# Minibinder mutations against a Myb-like domain-containing protein

The target is a Myb-like domain-containing protein from Brassicaceae.

Target sequence: EDADEDEHTVSDRRARRKWSPTEDIFLISAWLNTSKDPVVVNEQKDIAFWKRFTVYVSSSPKLAGLQKREPSNCKQRWGKINEGVCKFVGCYEAVTKQKSSGQSENDVLKMVHEMFFNDNKVKFTLEHAWLELRHDQK

Starting binder: SLEALHAREVELITERVIKPLVATLFEQQEKARAKGNEKAEREAKALFSSIFSVFDELENSKPSQLEAVKRKLAEVAEAIEKFVEENQ

Here is the predicted structure of the unmutated complex.
Amino acid sequence: EDADEDEHTVSDRRARRKWSPTEDIFLISAWLNTSKDPVVVNEQKDIAFWKRFTVYVSSSPKLAGLQKREPSNCKQRWGKINEGVCKFVGCYEAVTKQKSSGQSENDVLKMVHEMFFNDNKVKFTLEHAWLELRHDQK
Amino acid sequence: SLEALHAREVELITERVIKPLVATLFEQQEKARAKGNEKAEREAKALFSSIFSVFDELENSKPSQLEAVKRKLAEVAEAIEKFVEENQ
């Protein structure tokens, strides 16, 4: 949809390539496999740290032939993913704390999406990213 | 210049050695994940940490340090090959 606020930049309007769910999943995989070392994270929050993400994402044969993502693009996209998913998780926690009489997971997610929209005035479009980040927590 | 030749060698090592190893690890980690093999998943994560530590050293290396970094990379590559073989 043209109203997707996560994609609302001048470059995106000029038919620049949007981040696909496949690219997002690889970026998240990079985050999960490289970011948990406190020493590395704290001392590598510069260009070198984000170059790891460029290497990781560009290593996938599934993304062959696509325009390379620069370190700054990876950093910016991760920031959007992290912010959006954190807000969605907050909504999810609020909905599940409101107790419901045997509601299904689909019913819960429907309510979470509605709450997210009411709170943020844009639709949540990062469910694929939330699922990946949620899965790894276990 | 010496700096330019070094930078090109770093780029070639990244393209020809590091990226293929990362791709291999990703595939093995996904296979382990699909099988529910948590031990192999954690081993793959440790190997990602190793290869990216060497990548950071490579990116920050001076020409005099390149041979030492290449030796570390060879050790990580061998560990990845062994991991792949053991989780065949």

All structures and outcomes here are computed predictions, and no affinity has been measured.

## Trial 1: Val22Thr

The Val22Thr mutation compromises predicted affinity. In the binder's first helix, Val22 rests against the target's Tyr56 and Ser59, and threonine keeps both contacts. The two side chains have similar shapes, so the likely cost is a hydroxyl replacing a methyl in a spot that prefers nonpolar carbon. The starting design remains the baseline.

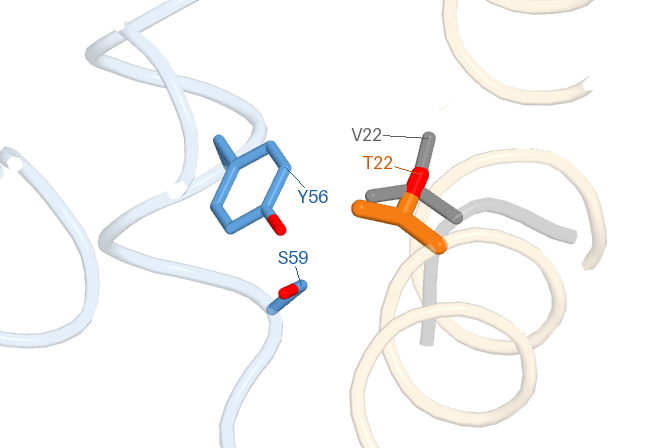
Val22Thr beside target Tyr56 and Ser59, with the old side chain gray, the new one orange and target residues blue. Each close-up shows one of several predicted models, with close polar atoms joined by dashes; the discussion ignores those that don't recur across predictions.

## Trial 2: Phe52Leu + Phe55Trp

The model suggests that Phe52Leu + Phe55Trp leaves affinity far lower than before. Both positions lie in the binder's second helix, where Phe52 contacts the target's Thr34, Arg52, Val55 and Tyr56, and Phe55 its Lys51, Arg52 and Val55. The variant has no reliably predicted placement. Shrinking one side chain while enlarging its neighbor may spoil their shared fit, and the pair is dropped.

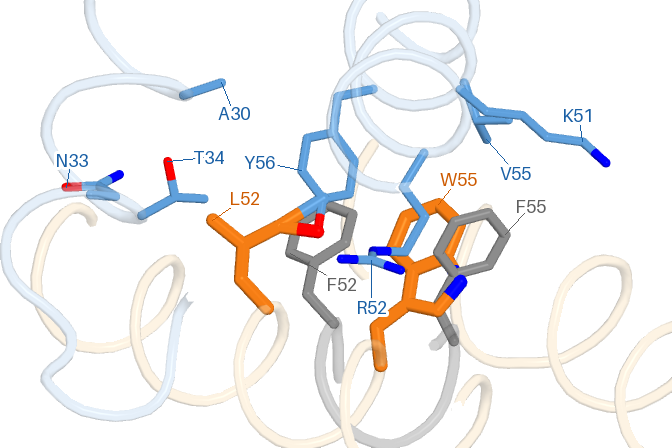
Phe52Leu + Phe55Trp with target residues including Thr34, Lys51, Arg52, Val55 and Tyr56.

## Trial 3: Ile18Leu + Phe52Leu

The predicted interface for Ile18Leu + Phe52Leu is worse than the baseline's. Binder position 18, in the first helix, only grazes target Val55 with either side chain. Leu52 keeps the target's Arg52 and Tyr56 but loses Thr34 and Val55. That shorter reach makes Phe52Leu the likelier culprit, though it is not tested alone. Neither mutation is kept.

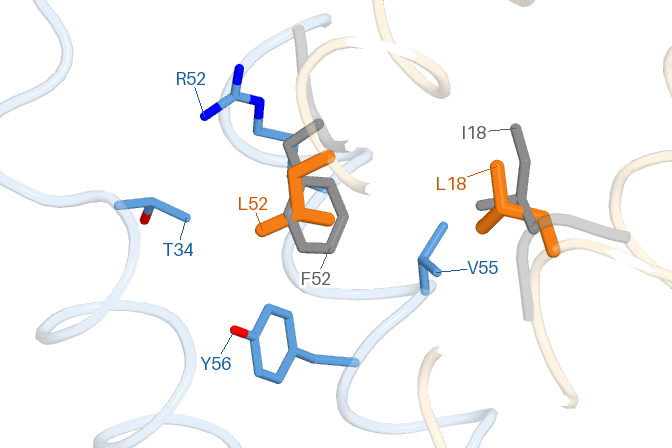
Ile18Leu + Phe52Leu with target Thr34, Arg52, Val55 and Tyr56.

## Trial 4: Phe48Ile

The Phe48Ile form is predicted to perform worse than the baseline. This second-helix position touches the target's Asn33 and Tyr56 both before and after. A flat ring probably covers those neighbors better than a smaller, branched side chain does, so Phe48 stays.

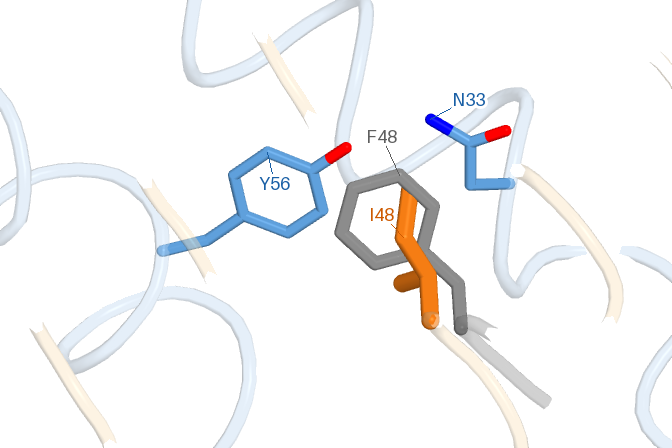
Phe48Ile beside target Asn33 and Tyr56.

## Trial 5: Thr14Asp + Arg33Leu

Of the baseline and the Thr14Asp + Arg33Leu variant, the better predicted binder is the baseline, by a wide margin. In the binder's first helix, Thr14 just brushes target Val55, while Arg33 forms a salt bridge with target Glu132 and leans on His135. The variant cannot be placed with confidence. Leucine cannot make that bridge, and aspartate brings charge near a nonpolar residue, so either could contribute. Both are discarded.

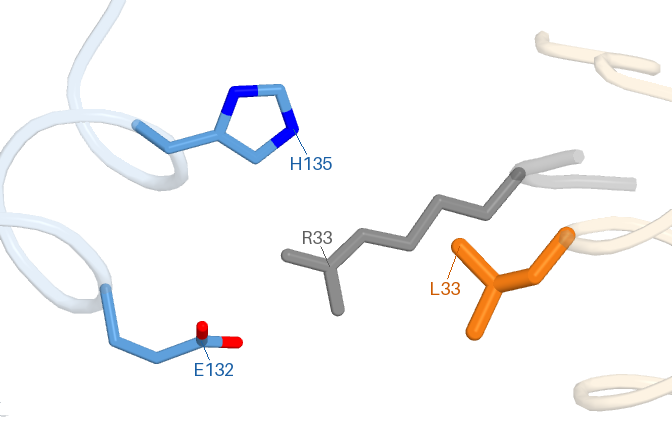
Arg33Leu with target Glu132 and His135.

## Trial 6: Glu15Leu + Asp56Asn

With Glu15Leu + Asp56Asn, predicted binding goes down. Binder position 15, in the first helix, has no consistent target contact either way. In the second helix, Asp56's salt bridge to target Arg52 becomes a hydrogen bond and a packing contact from asparagine. Binder Glu59 also loses its bridge to target Lys51, and binder Lys45 its hydrogen bond to the backbone of target Leu32.

Binder residues 27, 29 and 30 gain contacts with the target's Pro61, Ser29 and Lys62, respectively. These apparently fail to offset the lost charge pairing, and the baseline stands.

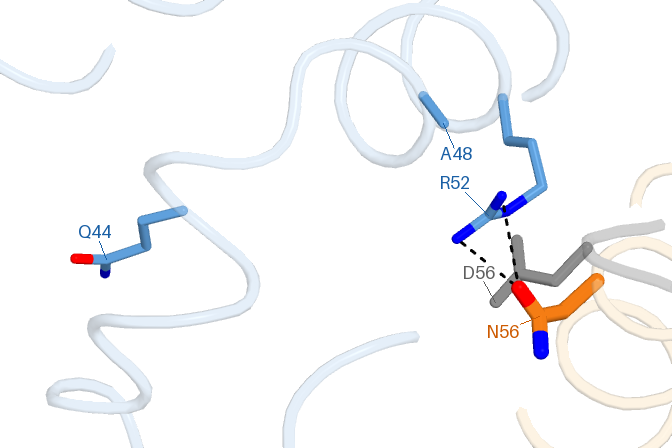
Asp56Asn with target Gln44, Ala48 and Arg52.

## Trial 7: Ser53Tyr

The Ser53Tyr mutation leaves predicted affinity essentially intact. Neither side chain at this second-helix position holds a contact with the target, which probably explains why the bulk is tolerated. A salt bridge appears between binder Glu38 and target Lys138 without a clear benefit, and Ser53 is retained.

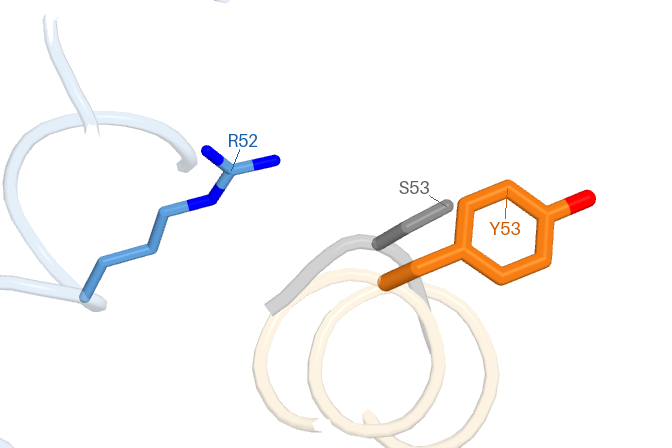
Ser53Tyr near target Arg52.

## Trial 8: Gln29Asn + Phe55Leu

The model puts affinity far below the baseline's for Gln29Asn + Phe55Leu. Gln29, in the binder's first helix, normally hydrogen-bonds to target Asn33, and Phe55 covers the target's Lys51, Arg52 and Val55. No dependable bound arrangement emerges for the variant. Both replacements are smaller and may fall short of their partners, but their effects cannot be separated. Neither is carried forward.

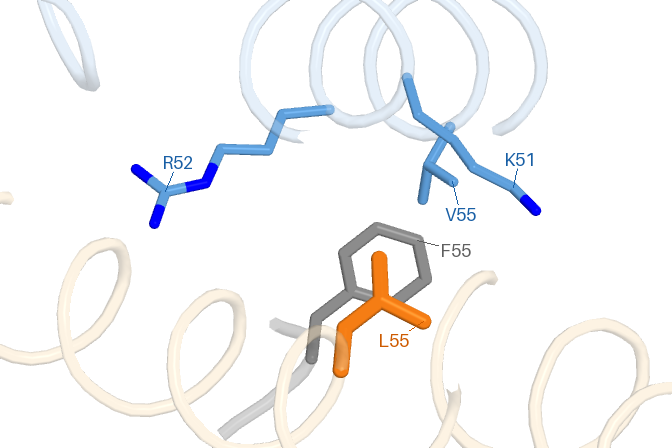
Phe55Leu with target Lys51, Arg52 and Val55.

## Trial 9: Val22Ile + Ile51Val

The predicted interface for Val22Ile + Ile51Val is far better than the baseline's. Ile22 meets the same target residues as valine, Tyr56 and Ser59, and binder position 51, in the second helix, has no regular target contact before or after.

The contacts alone do not explain the gain. Isoleucine's extra carbon may fill the interface more snugly, which would fit the loss with polar threonine, or Val51 may adjust packing within the binder. Both mutations enter the new baseline, with the credit unassigned.

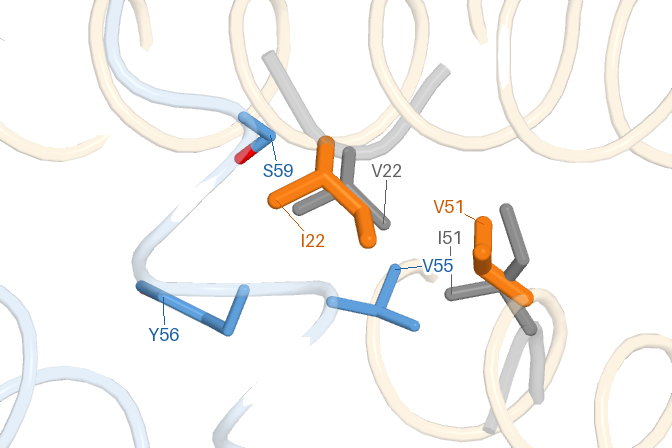
Val22Ile + Ile51Val with target Val55, Tyr56 and Ser59.

## Trial 10: Lys19Phe + Ile22Arg

The Lys19Phe + Ile22Arg form performs far worse than the baseline in the prediction. Lys19, in the binder's first helix, lies along the target's Val55, Ser58 and Ser59 and hydrogen-bonds to Ser58. Phenylalanine cannot supply that bond, and arginine puts a long, charged side chain where Ile22 meets target Tyr56 and Ser59. Either could explain why the variant's position on the target is uncertain. The pair is dropped.

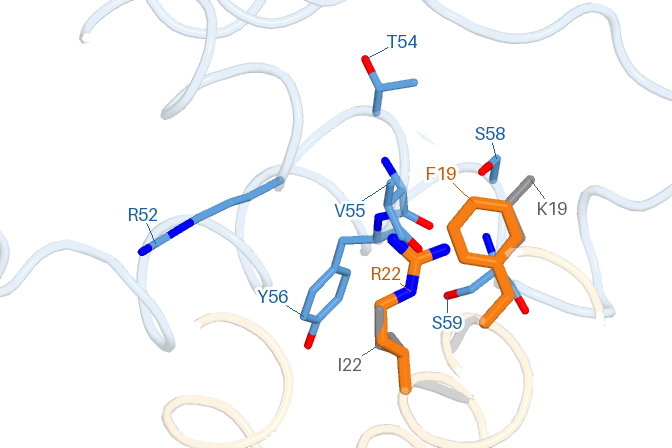
Lys19Phe + Ile22Arg laid onto the earlier design's pose, with target residues including Val55, Tyr56, Ser58 and Ser59.

## Trial 11: Ser53Asp

Between the baseline and the Ser53Asp variant, neither is clearly the better predicted binder. Where serine has no lasting contact, aspartate skims target Arg52 without forming a salt bridge. Binder Thr14 settles against target Val55, and binder Lys45 is no longer close to the like-charged target Lys36. Position 53 again seems too peripheral to matter much, and serine stays.

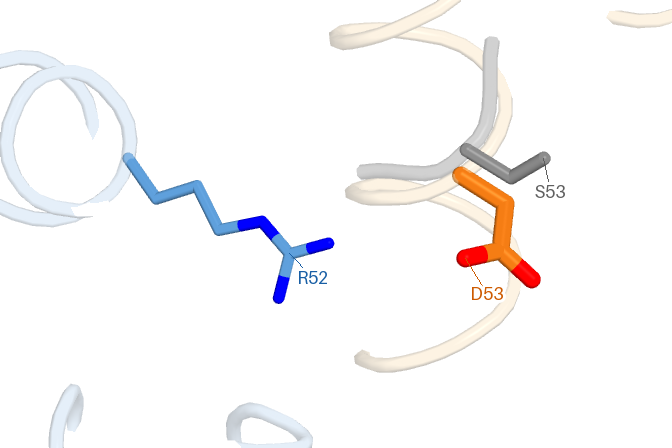
Ser53Asp near target Arg52.

## Trial 12: Phe55Asp

With Phe55Asp, predicted binding falls. The binder's ring lies against the target's Lys51, Arg52 and Val55, whereas aspartate manages only a glancing contact with Val55. An acid might seem suited to two basic neighbors, but lysine and arginine also have long nonpolar stems, and covering these appears to be this position's job. Phe55 is kept.

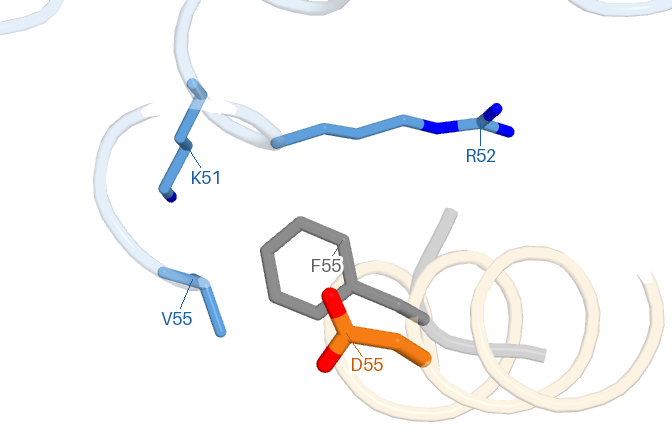
Phe55Asp with target Lys51, Arg52 and Val55.

## Trial 13: Asn60Pro

The Asn60Pro mutation boosts predicted affinity. Position 60 sits in a binder loop and has no persistent target contact in either form. Elsewhere, binder Phe26 trades the target's Ser29 for Ser60, Lys62 and Leu63. Binder Lys19 stops packing against target Ser58, and binder Lys45 loses its hydrogen bond to the backbone of target Leu32.

Proline restricts the backbone, so it may act indirectly by stiffening the loop and shifting how the helices sit. Asn60Pro joins the baseline.

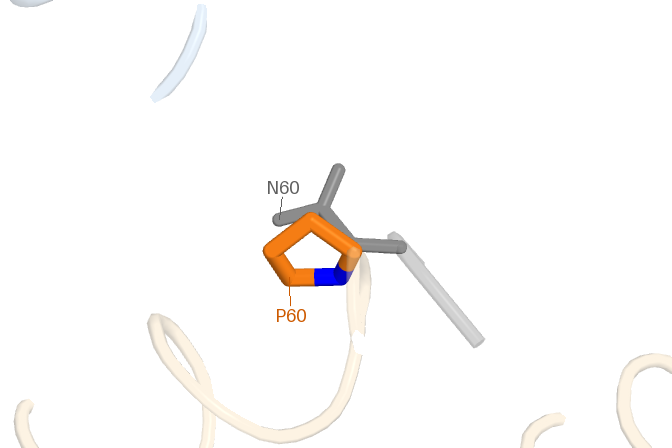
Asn60Pro, with no target residue close enough to be drawn.

## Trial 14: Ile22Thr + Ala23Tyr

The model suggests that Ile22Thr + Ala23Tyr lowers affinity. In the current baseline, Ile22 reaches target Val55 as well as Tyr56 and Ser59, and threonine gives up Val55. Next door, Ala23 hardly meets target Ser59, while tyrosine spreads across the target's Phe26, Ser59, Ser60 and Pro61.

The binder's own Phe26 shifts from the target's Ser60, Lys62 and Leu63 to Ile25 and Ser29, and binder Lys19 regains its packing against target Ser58. Threonine at 22 has already lost on its own, so Tyr23 is not necessarily harmful. Neither mutation is kept.

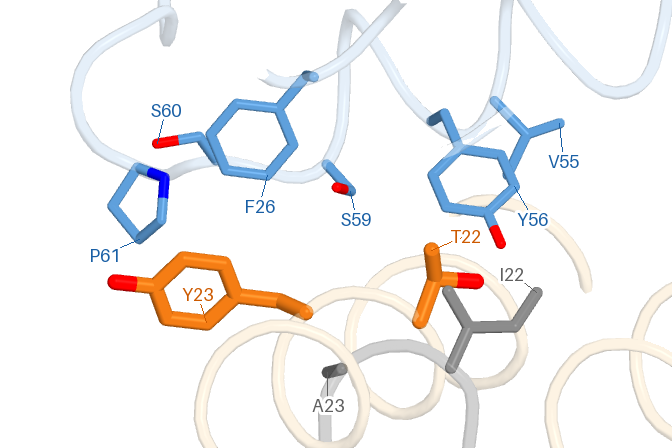
Ile22Thr + Ala23Tyr with target Phe26, Val55, Tyr56, Ser59, Ser60 and Pro61.

## Trial 15: Ile22Pro + Glu30Gln

The predicted interface for Ile22Pro + Glu30Gln is far worse than the baseline's. Proline replaces the side chain resting on target Val55, Tyr56 and Ser59, and may kink the binder's first helix. Further along that helix, glutamine removes the charge behind Glu30's salt bridge with target Lys62. The variant finds no convincing docked position, and both mutations are discarded.

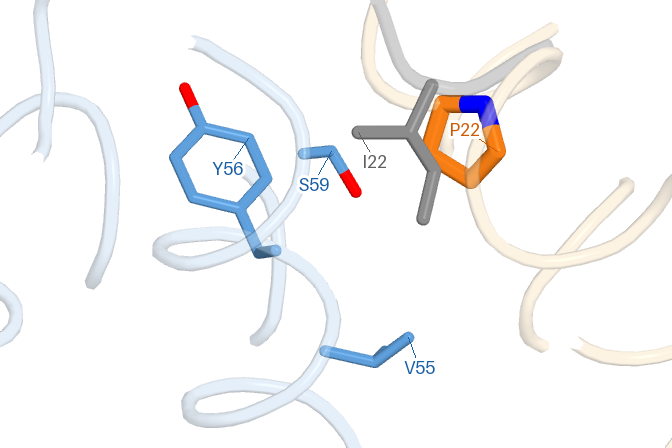
Ile22Pro laid onto the earlier design's pose, with target Val55, Tyr56 and Ser59.

## Trial 16: Ala44Val

The Ala44Val form is predicted to perform far worse than the baseline. Neither side chain at this second-helix position makes steady contact with the target. Yet binder Ile22 loses target Val55, binder Phe26 loses target Lys62 and Leu63, and binder Lys19 approaches the like-charged target Lys68. Valine is bulkier and less helix-friendly than alanine, so it may disturb the binder's own packing. Ala44 stays.

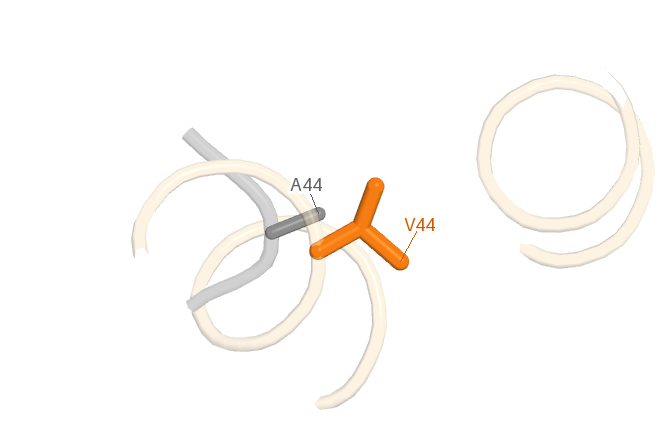
Ala44Val, with no target residue close enough to be drawn.

## The best design and what this target wants

The best design carries Val22Ile + Ile51Val + Asn60Pro. Its interface is confidently modelled, and it is predicted to bind far better than the starting design.

Final binder: SLEALHAREVELITERVIKPLIATLFEQQEKARAKGNEKAEREAKALFSSVFSVFDELEPSKPSQLEAVKRKLAEVAEAIEKFVEENQ

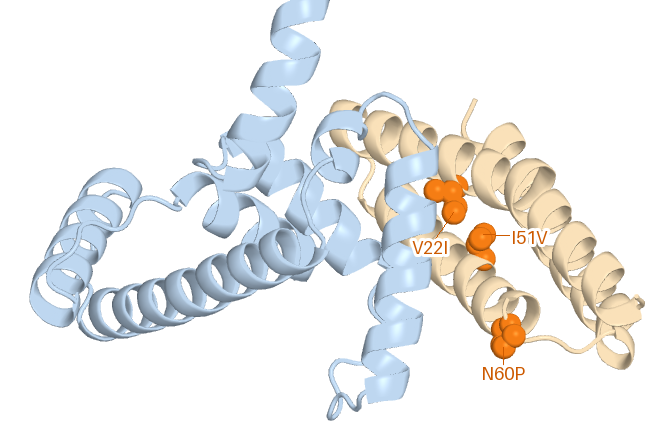
The final complex, with the target pale blue, the binder pale orange and side chains that differ from the start as orange spheres.

The predictions favor nonpolar coverage of the target helix bearing Lys51, Arg52, Val55 and Tyr56. On the binder, that means isoleucine at 22, tested together with Val51, and phenylalanine at 48, 52 and 55. Binder Phe26, never mutated, extends this surface to the target's Phe26, Ser60, Lys62 and Leu63.

Around that core, the favored design pairs opposite charges: binder Glu30 with target Lys62, Arg33 with Glu132, Glu38 with Lys138, Lys45 with Asp136, Asp56 with Lys36 and Arg52, and Glu59 with Lys51. Binder Lys19, Gln29 and Glu41 hydrogen-bond to target Ser58, Asn33 and His135, respectively. None of these polar partners is mutated alone, so their individual worth is uncertain.

Away from direct contact, the predictions favor proline at binder position 60 and alanine at 44, while 53 tolerates both tyrosine and aspartate. They argue against polar residues or proline at 22, smaller replacements for the phenylalanines at 48, 52 and 55, and extra bulk at 44.